# Reading a minibinder's interface with a heme-binding protein

The starting design is a helical minibinder of 79 residues. Its target is a heme-binding protein from an unclassified Candidatus Peregrinibacteria organism.

Target: MLYGYLSIRNIEKPTYSVSQTLERKIEIREYAPMIVAATTVDGPYDEAVNNGFRIIADYIFGNNTSKGSIAMTSPVIQESSSSIAMTTPVLQEKNNNETFTIRFVMPSKYTMETIPKPNNVKVTLAEVPSRTIATIMFSGLWSNAKAEKYTALLGKVMDTKGYKIISNPQYARYNPPWTPPWMRLNEIWVEVSL

Starting design: QMTEEEKEKKDKKVVEDLLIFLRNWISFMLATMSPEELIKSKNWKDQMENAREQLKKNGVEDADEVAEEIEKILKEELQ

Modelled complex:
């Protein structure tokens, strides 16, 4: 019964346009507004990631509430729950050595009025306005050393081009774990201004 | 009130999204663990049990068997 579930399908990504392509696989992107579901969890890293994913799974897979009318002989407000489609990438921010934020981008079809509301208080929905994001792409296995190297490189290029970094780096991962290392898409995102 | 076709479509969607979810989780865990360490970890056990729970809460037909199949698929992908 799972044969069709193994098929790769097109996973929704946040909407953006590229305003500038720079050296070393850096892009300046204009992201459309989006809704994110986020949780902030205490470390160490392995426990934080594991717990953060479990908390968000609970919301995504049905521990949420939406209100709506049903067709009946009289008007009735009915609460329901639903499974929310996955998008890519998943974003992770290290707030400090002991605290991490995990963010899932919600499907673009939702508004703050229509999106199912989390029942778990540990899940926060946020409406993120349009942003200018500088991204640097790199392939291969993720490591803390690579993340530091490419964050520093992104910072140097932004400084050279006159962009001001106004956010912490976010670590974006797109690919399944079986993707060959040379084909993996990893990115670091920082918000910038001129 | 759901037809059998609508239920199959709903179940398929839940399973597909859960697989995507778990694959993303694995990708983040591999930053600090080998595949062998991950499969043997409490983290793995906890996430597989969470996946089983989500399948059951969503009314997925044969949820226990589906959860076992998902775990088998993910283990095979890590090898």
């Amino acid at each position: 019964m799972l044969y069709g579930y193994l098929s790769i399908r097109n996973i929704e990504k946040p909407t953006y346009s590229v305003s500038q392509t720079l050296e070393r696989k850096i892009e300046i992107r204009e992201y459309a507004p989006m809704i994110v579901a986020a949780t902030t969890v205490d470390g160490p890293y392995d426990e934080a990631v594991n717990n953060g994913f479990r908390i968000i799974a609970d919301y995504i897979f049905g521990n949420n509430t939406s209100k709506g009318s049903i067709a009946m002989t009289s008007p009735v407000i009915q609460e329901s729950s639903s499974s929310i489609a996955m998008t890519t990438p998943v974003l992770q921010e290290k707030n400090n050595n002991e605290t991490f934020t995990i963010r899932f981008v919600m499907p673009s079809k939702y508004t703050m009025e229509t999106i199912p509301k989390p029942n778990n208080v540990k899940v926060t929905l946020a409406e993120v306005p349009s942003r200018t994001i500088a991204t640097i792409m790199f392939s291969g296995l993720w490591s803390n050393a690579k993340a530091e190297k490419y964050t520093a490189l992104l910072g140097k290029v932004m400084d050279t081009k006159g962009y001001k970094i106004i956010s912490n780096p976010q670590y974006a991962r797109y690919n399944p774990p079986w993707t060959p290392p040379w084909m993996r898409l990893n990115e670091i995102w920082v918000e910038v201004s001129l | 009130q759901m037809t059998e076709e609508e239920k199959e479509k709903k179940d398929k969607k839940v399973v597909e999204d859960l697989l995507i979810f778990l694959r993303n989780w694995i990708s983040f865990m591999l930053a600090t663990m080998s595949p062998e360490e991950l499969i043997k970890s409490k983290n793995w056990k906890d996430q597989m049990e969470n996946a089983r729970e989500q399948l059951k809460k969503n009314g997925v037909e044969d949820a226990d068997e589906v959860a076992e199949e998902i775990e088998k698929i993910l283990k095979e992908e890590l090898q």

All structures and binding outcomes here come from computation, and none has been measured.

The binder's first helix lies across a hydrophobic patch formed by target Phe53, Phe61, Met86 and Val90. Its third helix follows the target helix bearing Asn50 and Arg54, and its fourth reaches target Trp178. Each step alters the current lead, initially this design. Residues belong to the binder unless marked as the target's.

## Arg23Glu, Phe28Gln, Met29Gln, Leu78Ala

Arg23 rests on the target's Pro176–Trp178 loop, which Leu78 grazes. Phe28 contacts target Phe53, Val90, Gln92 and Arg173, and Met29 meets target Asp46 and Val49. Are these substitutions good or bad for binding?

Prediction: Very bad. No reliable pose emerges. Making two nonpolar interface residues polar probably removes important packing.

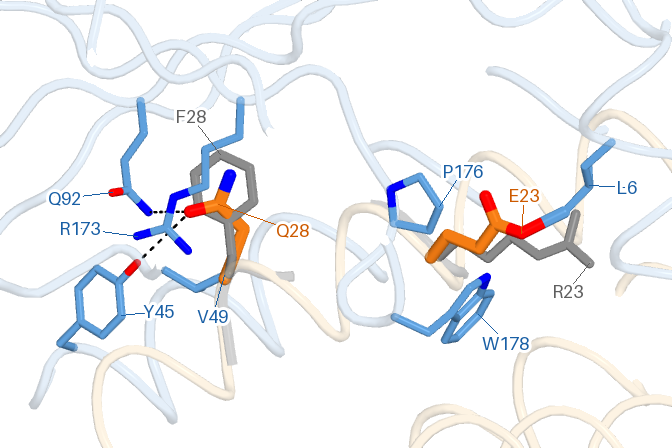
Phe28Gln and Arg23Glu near target Tyr45, Arg173 and Trp178, with old side chains gray, new ones orange and target residues blue. Dashes in these pictures mark polar contacts in a single prediction; the text counts only contacts that most of the models share.

## Leu19Ile, Ala31Thr, Thr32Gln, Glu77Phe

Leu19 has no lasting contact. Ala31 and Thr32 lie against target Tyr45, Thr32 hydrogen-bonds to target Asp46, and Glu77 touches target Trp178. Is this step likely to make the binder stickier?

Prediction: No, likely far less sticky. Ile19 reaches target Tyr5, Thr31 target Trp142, and Phe77 target Tyr3 and Leu6. However, the bond to target Asp46 disappears, as do backbone bonds from Ser27 and Phe28. Larger residues at 31 and 32 may unseat the helix.

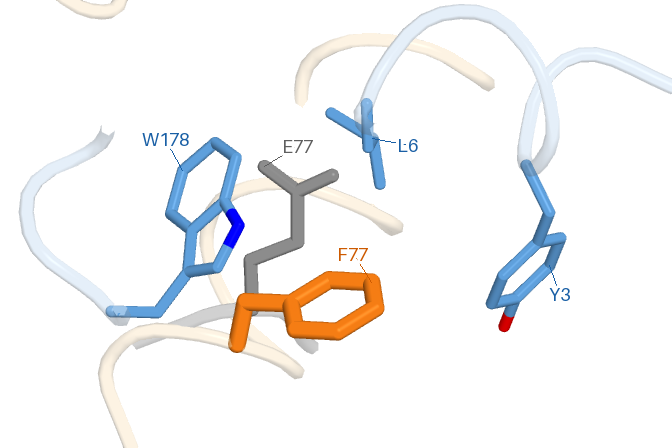
Glu77Phe beside target Tyr3, Leu6 and Trp178.

## Lys12Arg, Glu16Gly, Asn43Glu, Glu77Asp

Lys12 stays clear of the target and Glu16 brushes target Arg9. Asn43 touches target Asn50, and Glu77 target Trp178. What does this step do to affinity?

Prediction: Lowers it. Glu43 keeps its contact, but Asp77 loses target Trp178, and Arg23 and Ile26 give up contacts with the same loop. The shorter side chain at 77 may contribute.

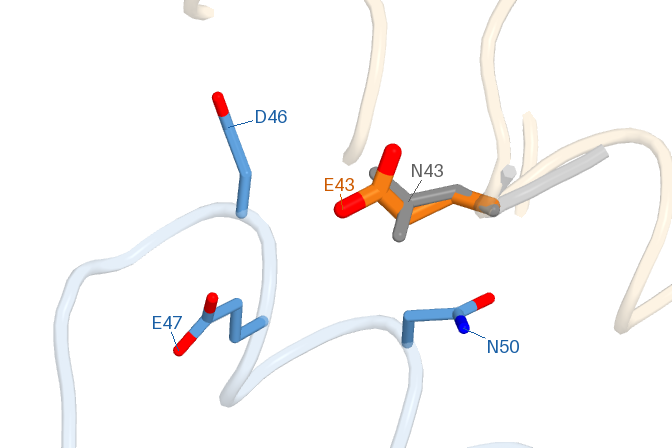
Asn43Glu beside target Asp46, Glu47 and Asn50.

## Lys12Thr, Asp17Phe, Thr32Asn, Gln47Asp

Lys12 has no steady partner, while Asp17 forms a salt bridge with target Arg9. Thr32 hydrogen-bonds to target Asp46, and Gln47 to target Asn50. Suppose all four change: what happens to binding?

Prediction: Binding decreases sharply, leaving no dependable pose. Phenylalanine cannot supply polar contacts at 17, and replacing Thr32 may add to the loss.

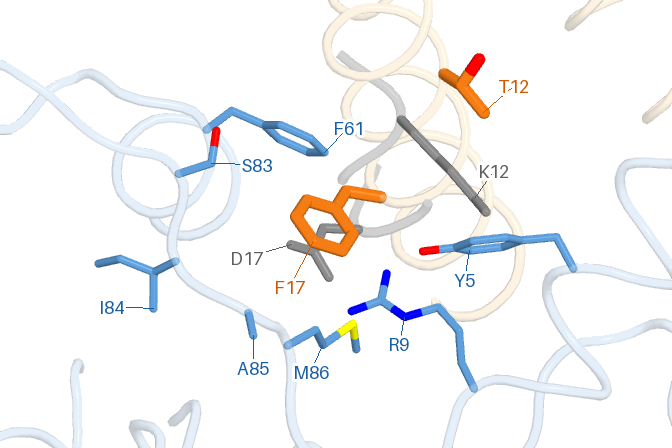
Asp17Phe and Lys12Thr near target Tyr5, Arg9, Phe61 and Met86.

## Ile20Val, Phe21Trp, Asn24Asp, Asp46Gly

Ile20 contacts target Ile11 and Met86. Phe21 nestles among target Phe53, Ala57, Phe61, Met86 and Phe104. Asn24 meets target Phe53 and Val90, and Asp46 skims target Asn50 and Arg54. Good or bad for binding?

Prediction: Very bad, with no convincing placement. Tryptophan may overfill the pocket, and Asp24 would put a charge against nonpolar surface.

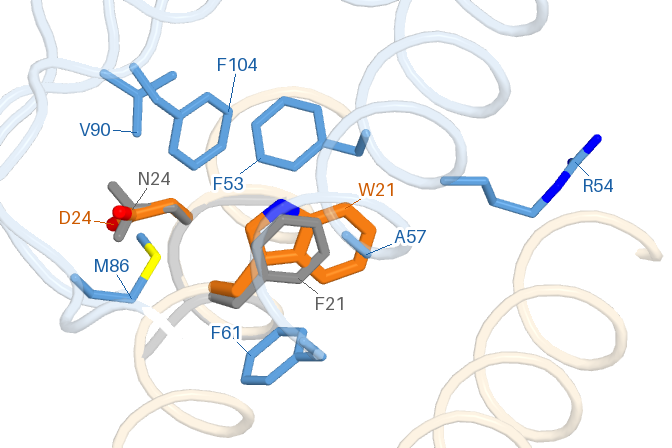
Phe21Trp and Asn24Asp overlaid on the lead's pose, near target Phe53, Phe61, Val90 and Phe104.

## Lys12Glu, Glu16Ile, Asp17Ala, Leu18Arg

Lys12 is unengaged and Glu16 only grazes target Arg9. Asp17 pairs with that arginine and, like Leu18, leans on target Phe61. Is the binder likely to become stickier?

Prediction: No, likely much less sticky, and its position becomes uncertain. Alanine offers no polar group at 17, while Arg18 probably suits the aromatic ring less well than leucine.

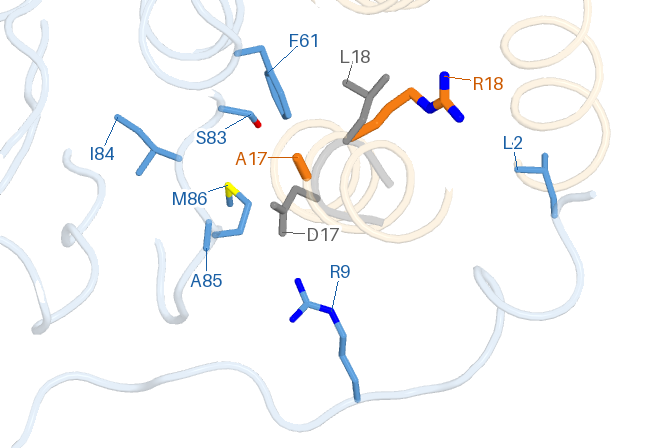
Asp17Ala and Leu18Arg overlaid on the lead's pose, near target Arg9, Phe61 and Met86.

## Glu16Gln, Leu19Arg, Phe21Gln, Phe28Tyr

Glu16 and Leu19 have little or no target contact. Phe21 and Phe28 sit in neighboring pockets that share target Phe53. What do these substitutions do to affinity?

Prediction: They lower it greatly, and no trustworthy pose remains. Glutamine probably fills the hydrophobic pocket poorly, and tyrosine's hydroxyl may crowd the other site.

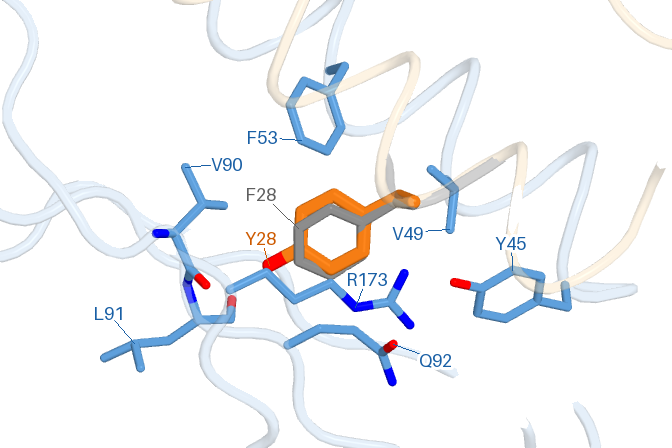
Phe28Tyr overlaid on the lead's pose, among target Tyr45, Phe53, Val90 and Arg173.

## Lys13Gln, Phe28Ala, Gln47Arg, Ile73Met

Lys13 brushes target Ser83 and Ala85, and Ile73 has no regular contact. Phe28 lies against target Phe53 and Val90, and Gln47 bonds to target Asn50. If these change, what happens to binding?

Prediction: Binding decreases steeply, without a credible pose. Alanine would leave the Phe28 pocket largely empty, and Arg47 may be repelled by target Arg54.

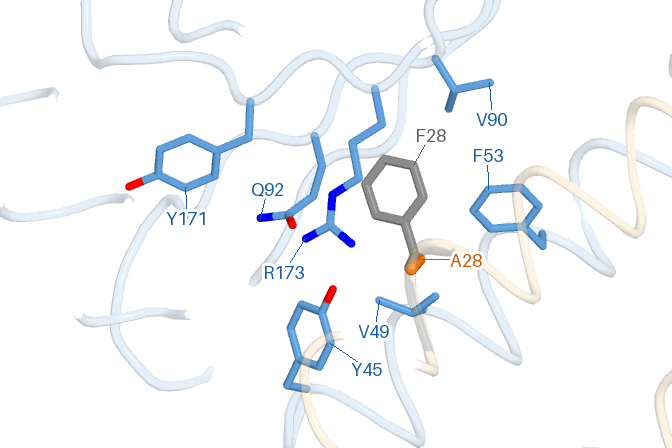
Phe28Ala overlaid on the lead's pose, among target Phe53, Val90, Gln92 and Arg173.

## Glu8Gln, Lys12Ile, Asp46Ile, Ile73Leu

Of these residues, only Asp46 reaches the target, lightly touching its Asn50 and Arg54. Good or bad for binding?

Prediction: Very bad. Ile46 keeps the same faint contacts and Ile12 grazes target Gly4. The contacts do not explain so large a drop.

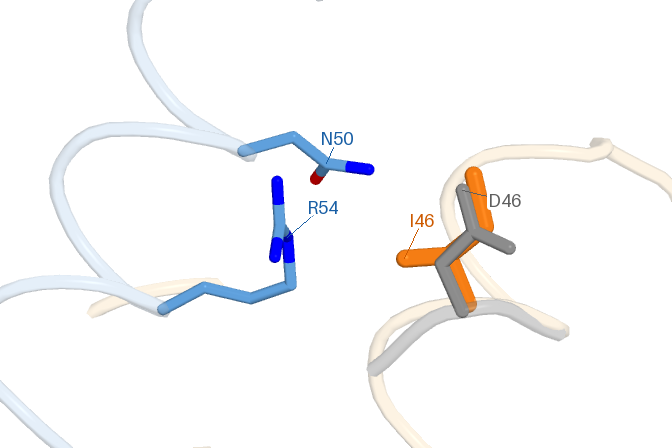
Asp46Ile beside target Asn50 and Arg54.

## Val66Thr, Glu77Ile

Val66 makes no steady target contact, and Glu77 rests on target Trp178. Is this pair likely to make the binder stickier?

Prediction: No, likely less sticky. Ile77 keeps that contact and adds target Leu6, while Thr66 gains none, so the contacts offer no clear cause. Both new residues branch near the backbone, which can strain a helix.

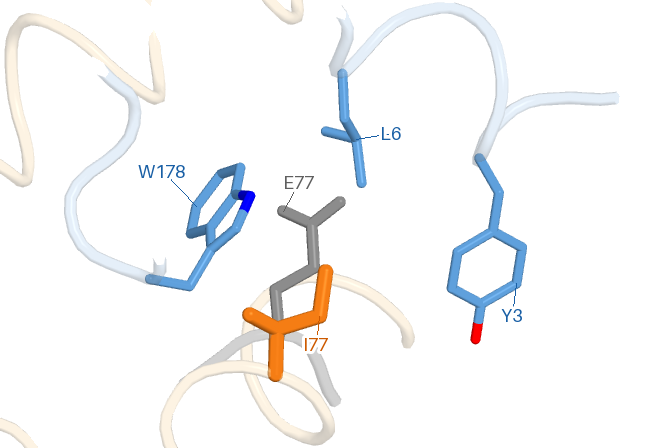
Glu77Ile beside target Tyr3, Leu6 and Trp178.

## Asn43Phe, Glu77Arg

Asn43 touches only target Asn50, and Glu77 only target Trp178. What does this pair do to affinity?

Prediction: Raises it, and this variant becomes the current lead. Phe43 spreads across target Asp46, Glu47 and Asn50, while Arg77 stays on the tryptophan. Lys42 gains a salt bridge with target Glu47, and Asp46 a hydrogen bond to target Asn50. Broader coverage of that helix may help, as may arginine's taste for aromatic rings, but neither substitution is tested alone.

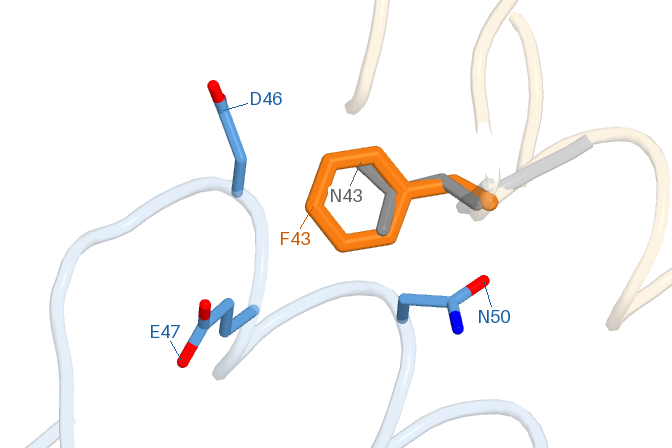
Asn43Phe beside target Asp46, Glu47 and Asn50.

## Val15Ala, Ser27Glu, Phe43Glu, Arg77Ala

In the current lead, Val15 touches target Tyr5 and Ser27 makes a backbone hydrogen bond to target Arg173. Phe43 covers target Asp46, Glu47 and Asn50, and Arg77 meets target Trp178. What happens to binding with these four replaced?

Prediction: Binding decreases greatly, although Glu27 gains a salt bridge with target Arg184. Ala15 loses its contact, Glu43 keeps only target Asn50, and Asp17 lets go of target Ala85 and Met86. The bulkier Glu27 may shift the first helix.

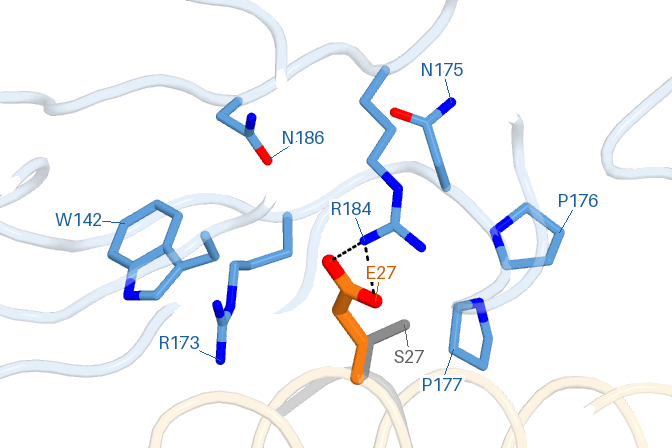
Ser27Glu near target Arg173, Asn175 and Arg184.

## Glu16Lys, Asp17Asn, Leu19Asn, Thr32Leu

Glu16 skims target Arg9, while Asp17 pairs with it and bonds to the backbone of target Met86. Leu19 now touches target Tyr5, and Thr32 bonds to target Asp46. Good or bad for binding?

Prediction: Very bad. Asn17 trades the salt bridge for a backbone bond to target Ile84, and Lys16 and Asn19 lose their contacts. Leu32 cannot bond to target Asp46, and Phe28 and Ala31 lose their hold on target Tyr45, suggesting that this end of the helix is disturbed.

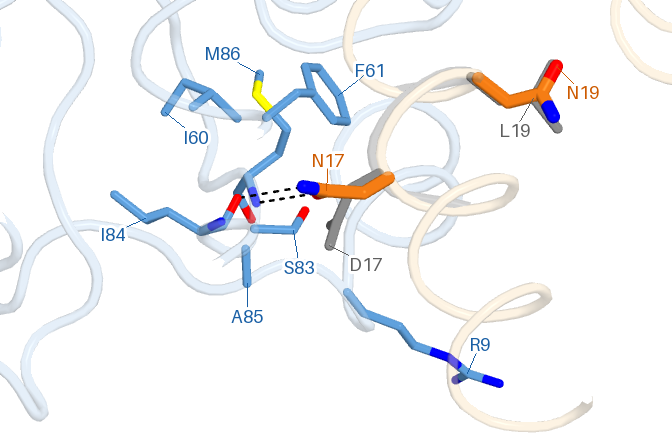
Asp17Asn and Leu19Asn near target Arg9, Phe61, Ile84 and Met86.

## Asp17Asn, Arg23Gly, Asn24Met, Asn50His

Asp17 engages target Arg9 and Met86, and Arg23 lies on the target's Pro176–Trp178 loop. Asn24 meets target Phe53 and Val90, while the binder's Asn50 grazes target Arg54 and Ala57. Is the binder likely to become stickier?

Prediction: Yes, likely stickier, and all four carry into the current lead. Met24 extends over target Val90, Arg173, Tyr174 and Asn175. Gly23 keeps only light contact, perhaps letting the helix settle closer. His50 hydrogen-bonds to target Asp58, and Asn17 to target Ser83 and the backbone of target Ile84 and Met86. The credit cannot be divided, but Asn17 evidently need not be harmful.

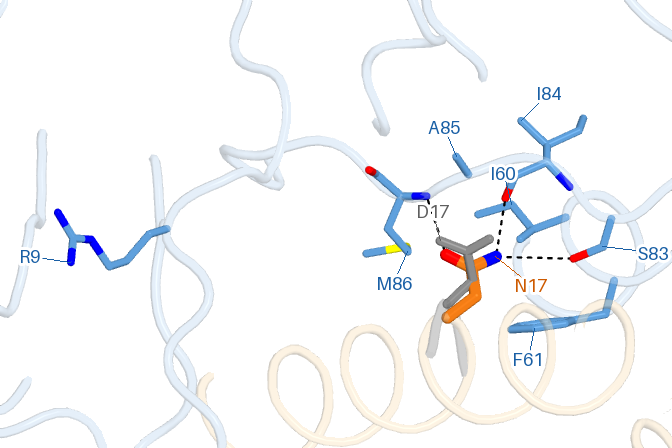
Asp17Asn near target Arg9, Ser83, Ile84 and Met86.

## Phe43Glu, Gln47Met, Gln54Ile, Arg77Glu

Phe43 covers target Asp46, Glu47 and Asn50. Gln47 bonds to target Asn50, Gln54 to target Asp58, and Arg77 touches target Leu6 and Trp178. What does this step do to affinity?

Prediction: Nothing meaningful, so the current lead stays. Met47 lies against target Phe53 and Arg54, and Ile54 against target Phe61, possibly offsetting the lost hydrogen bonds. Glu43 keeps target Asn50 and Glu77 target Trp178, so neither Phe43 nor Arg77 appears indispensable.

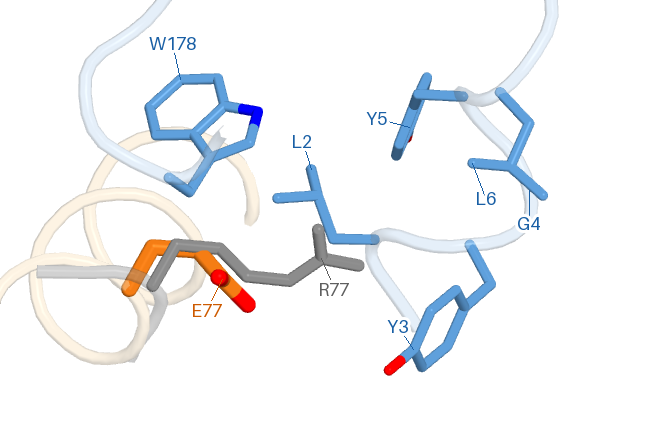
Arg77Glu near target Tyr3, Leu6 and Trp178.

## Trp25Gln, Arg77Ala

Trp25 hydrogen-bonds to target Asn50 and presses on target Phe53. Arg77 contacts target Leu6 and Trp178. Suppose both change: what happens to binding?

Prediction: Binding decreases sharply, and the binder finds no reliable pose. Glutamine can donate a hydrogen bond but lacks tryptophan's broad ring, which probably matters here. Shortening Arg77 may also contribute.

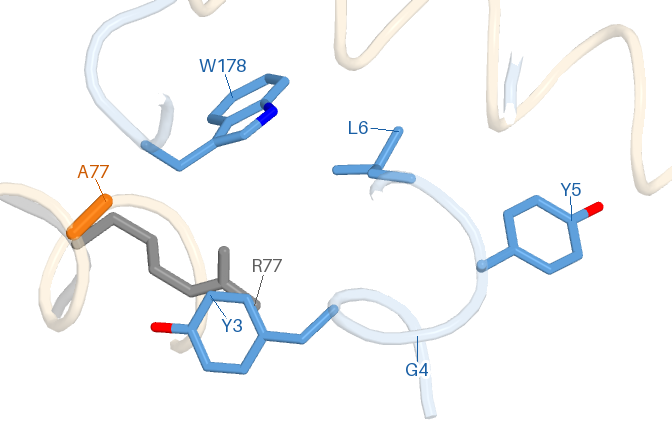
Arg77Ala near target Tyr3, Leu6 and Trp178.

## Ile20Thr, Gln47Asp, Val66Met, Leu78Met

Ile20 contacts target Ile8, Ile11 and Met86, and Gln47 bonds to target Asn50. Val66 brushes target Leu2, and Leu78 rests on target Pro177. Good or bad for binding?

Prediction: Neither, and the current lead stays. Thr20 hydrogen-bonds to target Arg9, and Asp47 takes over the salt bridge to target Arg54 from Asp46. Met66 settles on target Leu2, while Met78 loses its contact. Gains and losses seem to cancel.

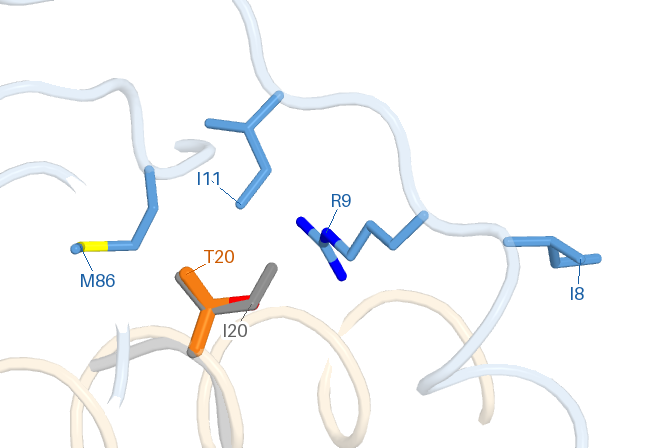
Ile20Thr near target Ile8, Arg9, Ile11 and Met86.

## The final design

The best design overall carries Asp17Asn, Arg23Gly, Asn24Met, Asn43Phe, Asn50His and Glu77Arg. It is predicted to bind better than the starting design, with a confidently modelled interface.

Final design: QMTEEEKEKKDKKVVENLLIFLGMWISFMLATMSPEELIKSKFWKDQMEHAREQLKKNGVEDADEVAEEIEKILKERLQ

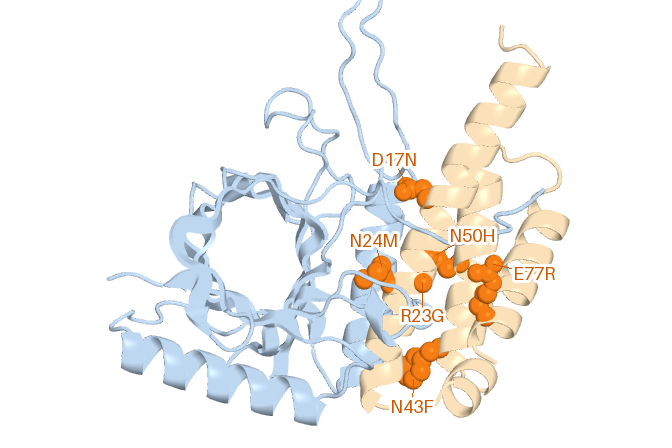
The final complex, with the target pale blue, the binder pale orange and side chains that differ from the start as orange spheres.

## What this target wants

The predictions favor an aromatic core of Phe21, Trp25 and Phe28 around target Phe53, flanked by nonpolar Leu18 and Met29. They also favor small residues at 27 and 31, and Thr32 bonded to target Asp46. These are inferences, since substitutions always come in groups.

Position 17 appears to need a compact polar side chain, aspartate or asparagine, beside the target's Ser83–Met86 loop. The best prediction combines Asn17 with Gly23, a long nonpolar Met24, and His50 facing target Asp58. At 77, long polar arginine or glutamate accompanies the better results. Positions 20, 43, 47 and 54 tolerate some change.

The predictions argue against resizing the core aromatics, adding polarity or charge on the hydrophobic patch, and replacing Thr32. An extra contact at the rim does not by itself signal better predicted binding.